Client: Which surface of the target, an RF-1 domain-containing protein from Lentisphaerota, does this nanobody cover?

Target sequence: MENRDDFLKLDDSALSACCELEFFKGSGNGGQKRNKTSSAVRVHLKAFDLSASDCTERSQHRNRANALAKLRHSLALTVRETPAEPPERMECALNHPSYPLFLAHLLDVAAEQGWELKPAAARLGVTPTALVKLFARDPALWTHVNAARTAAGLPALRRP

Starting nanobody: QVQLVESGGGLVQAGASLRLSCAASGSIDDINIPIMGWYRQAPGKQRELVAAIIIGDGSTNYADSVKGRFTISRDRAKNMVYLQMNSLKPEDTAVYYCNFHYLEFYQAEDSWGQGTQVTVSS

Consultant: It covers helical stretches around the target's Lys70 to Thr78 and Ala140 to Ala152, plus strands carrying Arg42 and Ser53. Numbering is sequential along each chain, with no antibody scheme. Every structure and binding outcome here is computed, not measured. Each mutant is compared with the parent sequence, the best design so far.

Client: What happens with aspartate in place of the binder's Pro34 and serine in place of Ala108?

Consultant: The modelled interaction gets much weaker, with no reliable pose. Pro34 in CDR1 rests on the target's Thr78 and His144, and Ala108 in CDR3 on Ala140 and Thr143. Added polarity may disturb either patch.

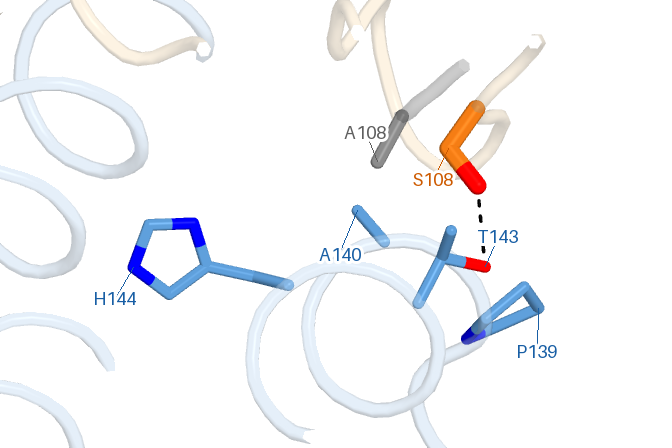
Serine in place of Ala108 near Ala140 and Thr143, with the old side chain gray, the new orange and target residues blue. Each close-up shows one of several predicted models, with close polar atoms joined by dashes; the discussion ignores those that don't recur across predictions.

Client: And glutamine in place of Glu109, with asparagine in place of Asp110?

Consultant: Predicted binding weakens sharply, and placement becomes uncertain. These CDR3 acids only graze the target around Thr143, so their contacts don't explain it.

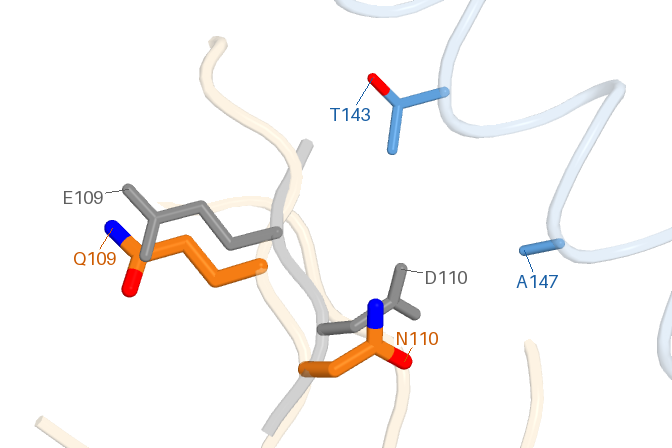
Glutamine in place of Glu109 and asparagine in place of Asp110, near target Thr143 and Ala147.

Client: Glutamine in place of Ile35, and phenylalanine in place of Asn61?

Consultant: The modelled interaction is far weaker, without a dependable pose. Ile35 covers the target's His144, Ala147 and Ala148, while Asn61 in CDR2 hydrogen-bonds to the backbone of Ala151 and Ala152. Glutamine is less hydrophobic and phenylalanine cannot make those bonds; either could matter.

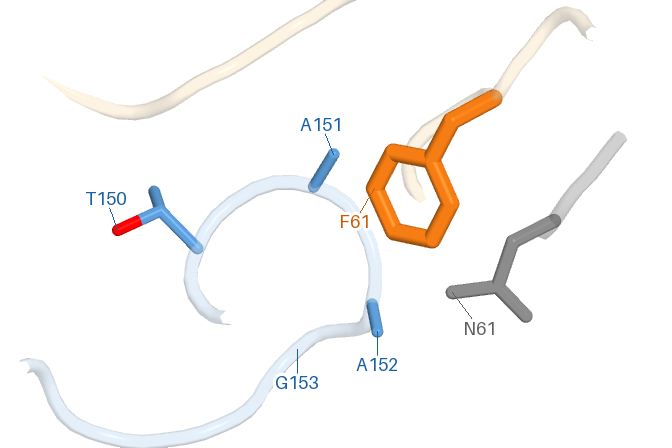
Phenylalanine in place of Asn61, near target Ala151 and Ala152.

Client: What about leucine in place of Ala108?

Consultant: The modelled interaction gets weaker, and the pose is doubtful. Alanine fits against the target's Ala140 and Thr143, where leucine may be too bulky.

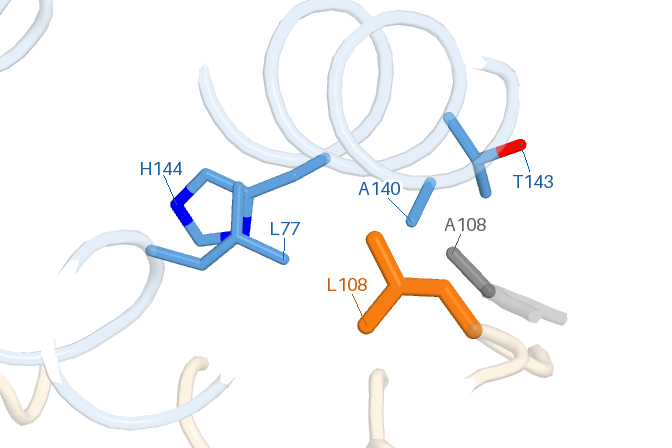
Leucine in place of Ala108, near target Ala140, Thr143 and His144.

Client: Leucine in place of Gly56?

Consultant: Predicted binding becomes much weaker, with no trustworthy pose. This CDR2 glycine skims the target's Thr78, Val79 and Arg80, and a side chain may obstruct that approach.

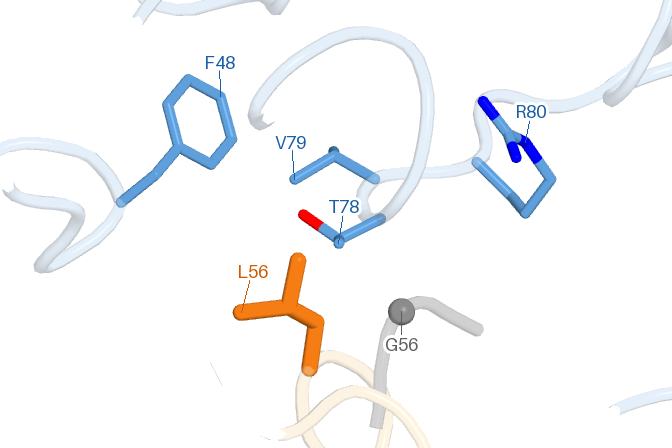
Leucine in place of Gly56, overlaid on the parent's pose near target Thr78, Val79 and Arg80.

Client: Asparagine in place of Asp57?

Consultant: It greatly weakens the modelled interaction and leaves the pose unsettled. Asp57 lies against the target's Arg80. Asparagine has a similar shape, which suggests the negative charge matters.

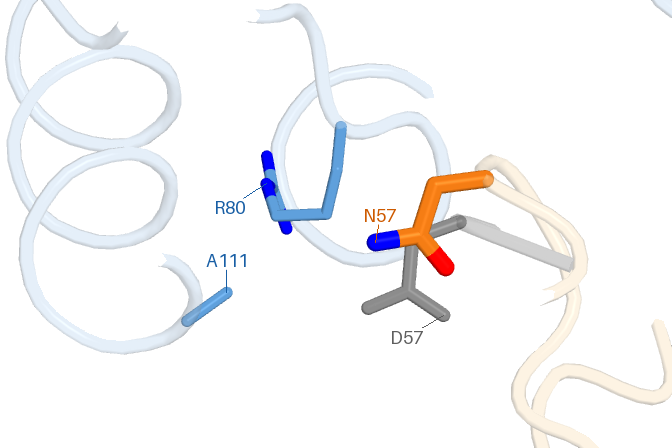
Asparagine in place of Asp57, near target Arg80.

Client: Aspartate in place of His101, together with tryptophan in place of Tyr106?

Consultant: The modelled interaction comes out far weaker, with no convincing placement. His101 touches the target's Thr143 and Ala147 and hydrogen-bonds to His144. Tyr106 lies along Lys70 and His73, bonding to the Ala69 backbone. The new charge or the larger ring could be responsible.

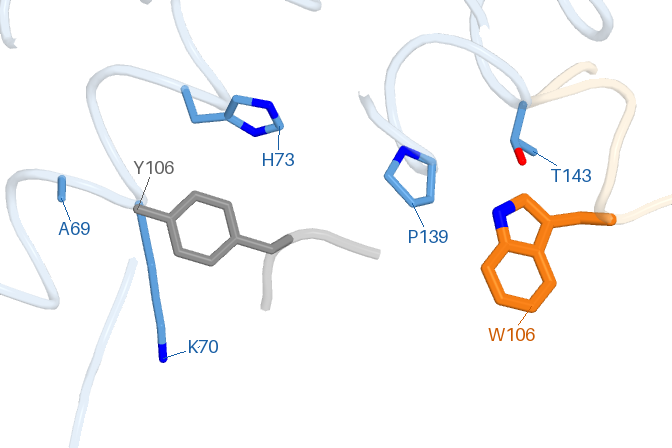
Tryptophan in place of Tyr106, overlaid on the parent's pose near target Ala69, Lys70 and His73.

Client: Serine in place of Asp30, and alanine in place of Gly56?

Consultant: Predicted binding gets much weaker, and no firm pose emerges. Asp30 forms a salt bridge with the target's Arg42 and a hydrogen bond with Ser53. Serine cannot supply that charge, though alanine may also crowd position 56.

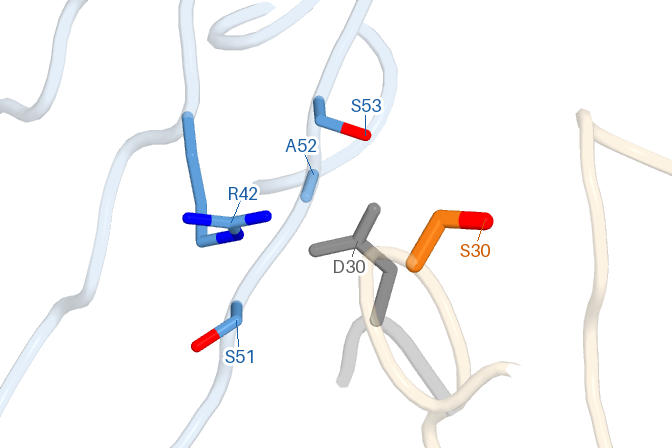
Serine in place of Asp30, near target Arg42 and Ser53.

Client: Glutamine in place of Pro34, and aspartate in place of Tyr106?

Consultant: The modelled interaction gets stronger, and this mutant becomes the parent sequence. Where proline only packed, Gln34 hydrogen-bonds to the target's Thr78 and His144. Asp106 gives up Ala69 and His73 but stays against Lys70, whose charge it complements. Meanwhile the binder's His101 releases His144, and Leu103 leaves Thr78. The new bonds may outweigh these losses, but neither mutation is tested alone.

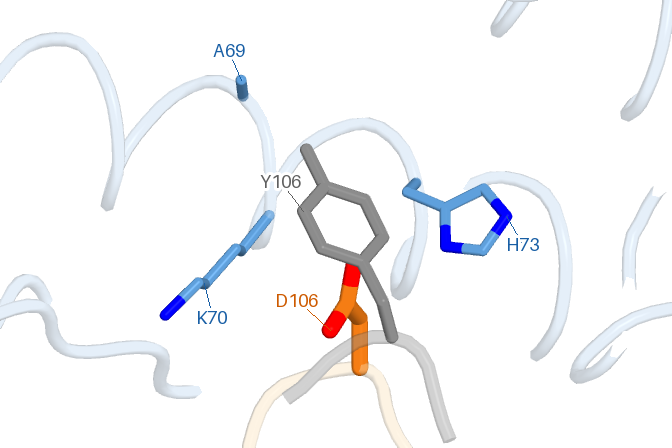
Aspartate in place of Tyr106, near target Ala69, Lys70 and His73.

Client: Proline in place of that Asp106?

Consultant: The modelled interaction is much weaker. Proline still touches the target's Lys70, but the binder sits differently. Losing the charge or constraining CDR3 might be the cause.

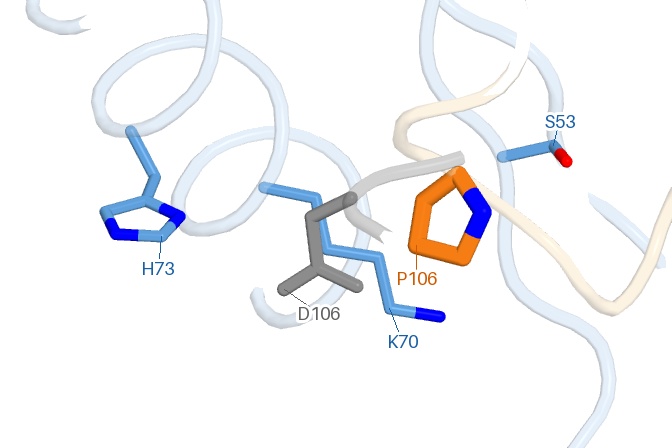
Proline in place of Asp106, near target Ser53, Lys70 and His73.

Client: Valine in place of Ile54?

Consultant: That weakens predicted binding. In this parent, the CDR2 isoleucine just brushes the target's Trp115, while valine just brushes Ala151. The shorter side chain may fill the space less well.

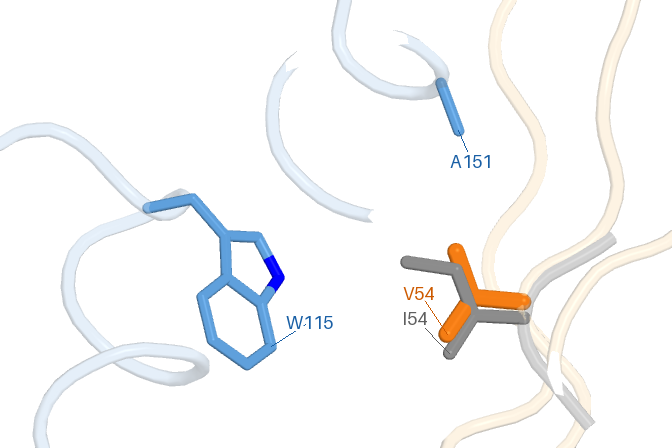
Valine in place of Ile54, near target Trp115 and Ala151.

Client: And valine in place of both Ile54 and Leu103?

Consultant: The modelled interaction gets far weaker, with no credible pose. Leu103 nestles against the target's Ser74 and Leu77. Since the loss exceeds that with Val54 alone, leucine's reach probably matters.

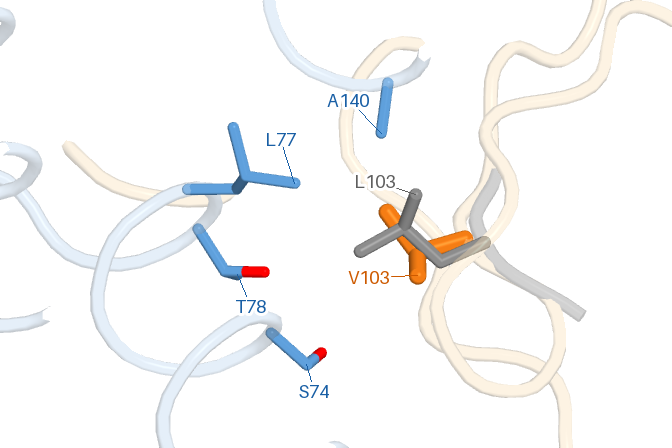
Valine in place of Leu103, near target Ser74, Leu77 and Thr78.

Client: Valine in place of Ile33, with glycine in place of Phe105?

Consultant: Together they strengthen the modelled interaction, giving a new parent sequence. Position 33 grazes the target's Thr78 either way. Phe105 lies on Ser53 in the outgoing parent, whereas glycine only skims Lys70, and Asp106 loses its packing there. Contacts don't explain the gain, though CDR3 might settle more easily with glycine.

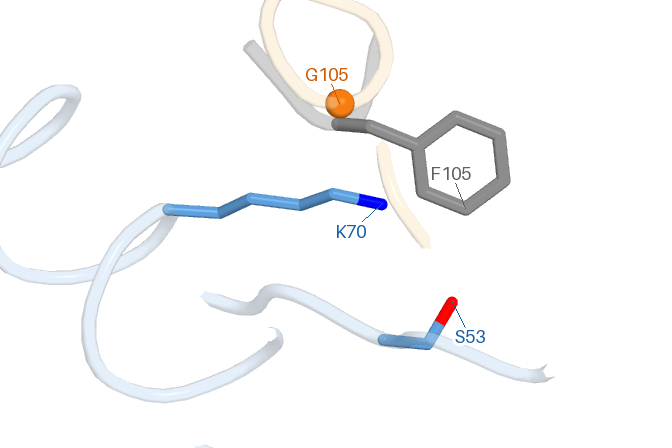
Glycine in place of Phe105, near target Ser53 and Lys70.

Client: How does leucine in place of Gly56 fare in this parent?

Consultant: Predicted binding is much weaker. Leucine packs against the target's Val79 and the binder's His101 regains His144, but Gln34 loses its packing on His144 and Asp57 leaves Arg80. The bulk seems to displace its neighbours.

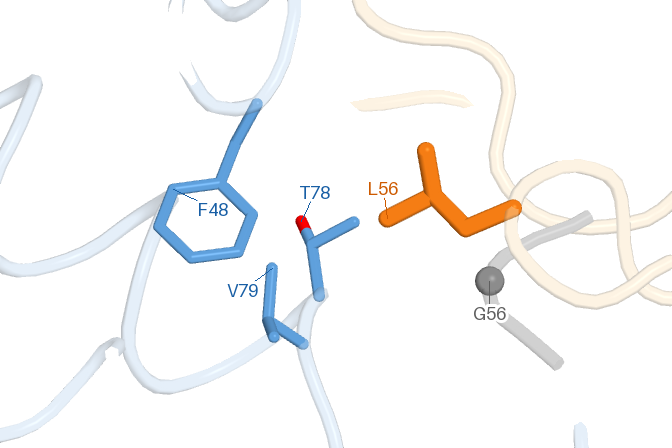
Leucine in place of Gly56, with the old binder overlaid on the new pose, near target Thr78 and Val79.

Client: Serine in place of Asn32, and glycine in place of Ala108?

Consultant: The modelled interaction weakens greatly, leaving no reliable pose. Asn32 touches the target's Leu50 and hydrogen-bonds to Ser74 and the Ser51 backbone. Serine may fall short of these, while glycine removes the methyl group against Thr143.

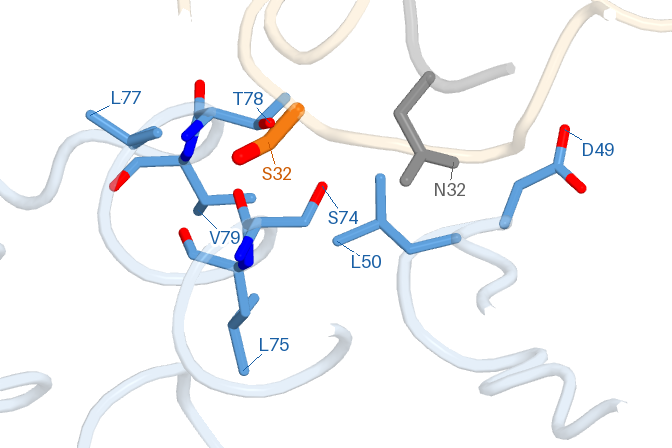
Serine in place of Asn32, overlaid on the parent's pose near target Leu50 and Ser74.

Client: Asparagine in place of Asp57, combined with leucine in place of Ala108?

Consultant: This mutant's modelled interaction is far weaker. Asn57 still meets the target's Arg80, without the charge, and Leu108 reaches beyond Thr143 to His144. Each mutation hurts the starting design alone, so both may contribute.

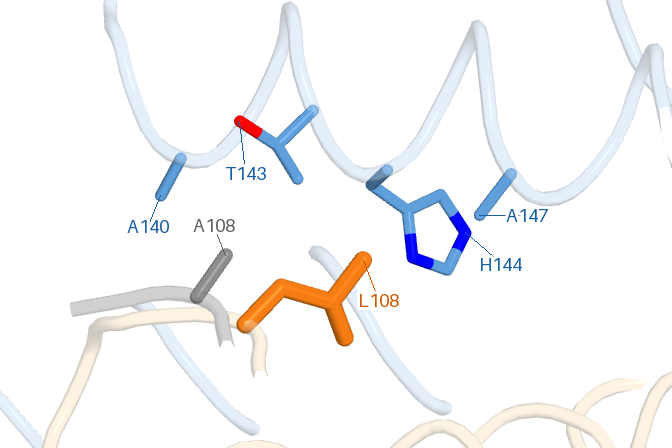
Leucine in place of Ala108, near target Thr143 and His144.

Client: Leucine in place of Ile35, and proline in place of Ala108?

Consultant: Predicted binding gets much weaker. Leu35 keeps the target's Ala147 but loses Ala148. Pro108 adds Ala140 to Thr143, and Asp106 regains Lys70. A poorer fit at 35 or a stiffer CDR3 could outweigh those additions.

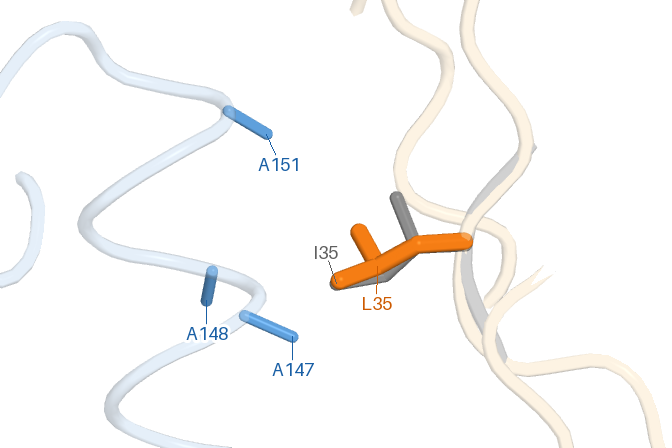
Leucine in place of Ile35, near target Ala147 and Ala148.

Client: Phenylalanine in place of Ile54?

Consultant: The modelled interaction gets stronger, and the mutation is kept. In this parent, isoleucine packs against the target's Ala148; phenylalanine extends across Ala151 and Ala152 too. Their small side chains probably leave room for a broad ring, consistent with the smaller valine doing worse.

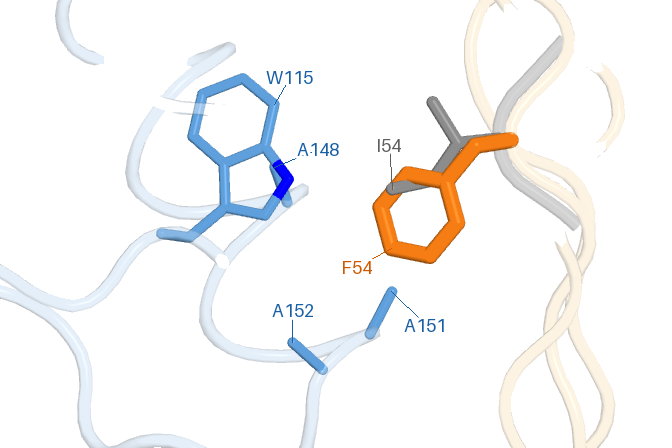
Phenylalanine in place of Ile54, near target Ala148, Ala151 and Ala152.

Client: Which design is best overall?

Consultant: That last mutant, which carries Val33, Gln34, Phe54, Gly105 and Asp106. Its modelled interaction is far stronger than the starting design's, and its interface is predicted with confidence.

Final nanobody: QVQLVESGGGLVQAGASLRLSCAASGSIDDINVQIMGWYRQAPGKQRELVAAIFIGDGSTNYADSVKGRFTISRDRAKNMVYLQMNSLKPEDTAVYYCNFHYLEGDQAEDSWGQGTQVTVSS

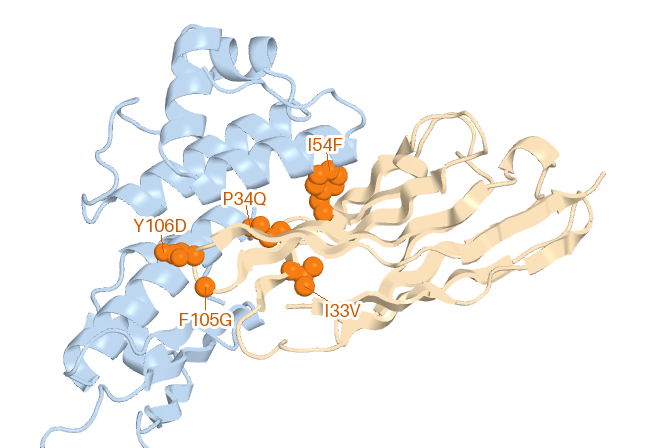
The final complex, with the target pale blue, the binder pale orange and side chains that differ from the start as orange spheres.

Client: So what does this target want from a binder?

Consultant: The predictions favor hydrophobic cover on its alanine-rich helix, from the binder's Ile35 and especially Phe54, supported by His101, Ala52 and framework Tyr39 and Leu49. Leu103 covers the target's Ser74 and Leu77.

They also favor well-placed polar groups: the binder's Asp30 at Arg42, Asn32 at Ser51 and Ser74, Gln34 between Thr78 and His144, and Asn61 at the Ala151 backbone. Those assignments rest on contacts and paired mutations, so individual contributions are uncertain.

Binder positions 56 and 108 appear best kept small, with Gly56 making backbone hydrogen bonds to the target's Thr78 and Arg80, and Ala108 meeting Thr143. The predictions argue against bulk at either, shortening 54 or 103, proline at 106, and neutralizing Asp57 or the Glu109 and Asp110 pair.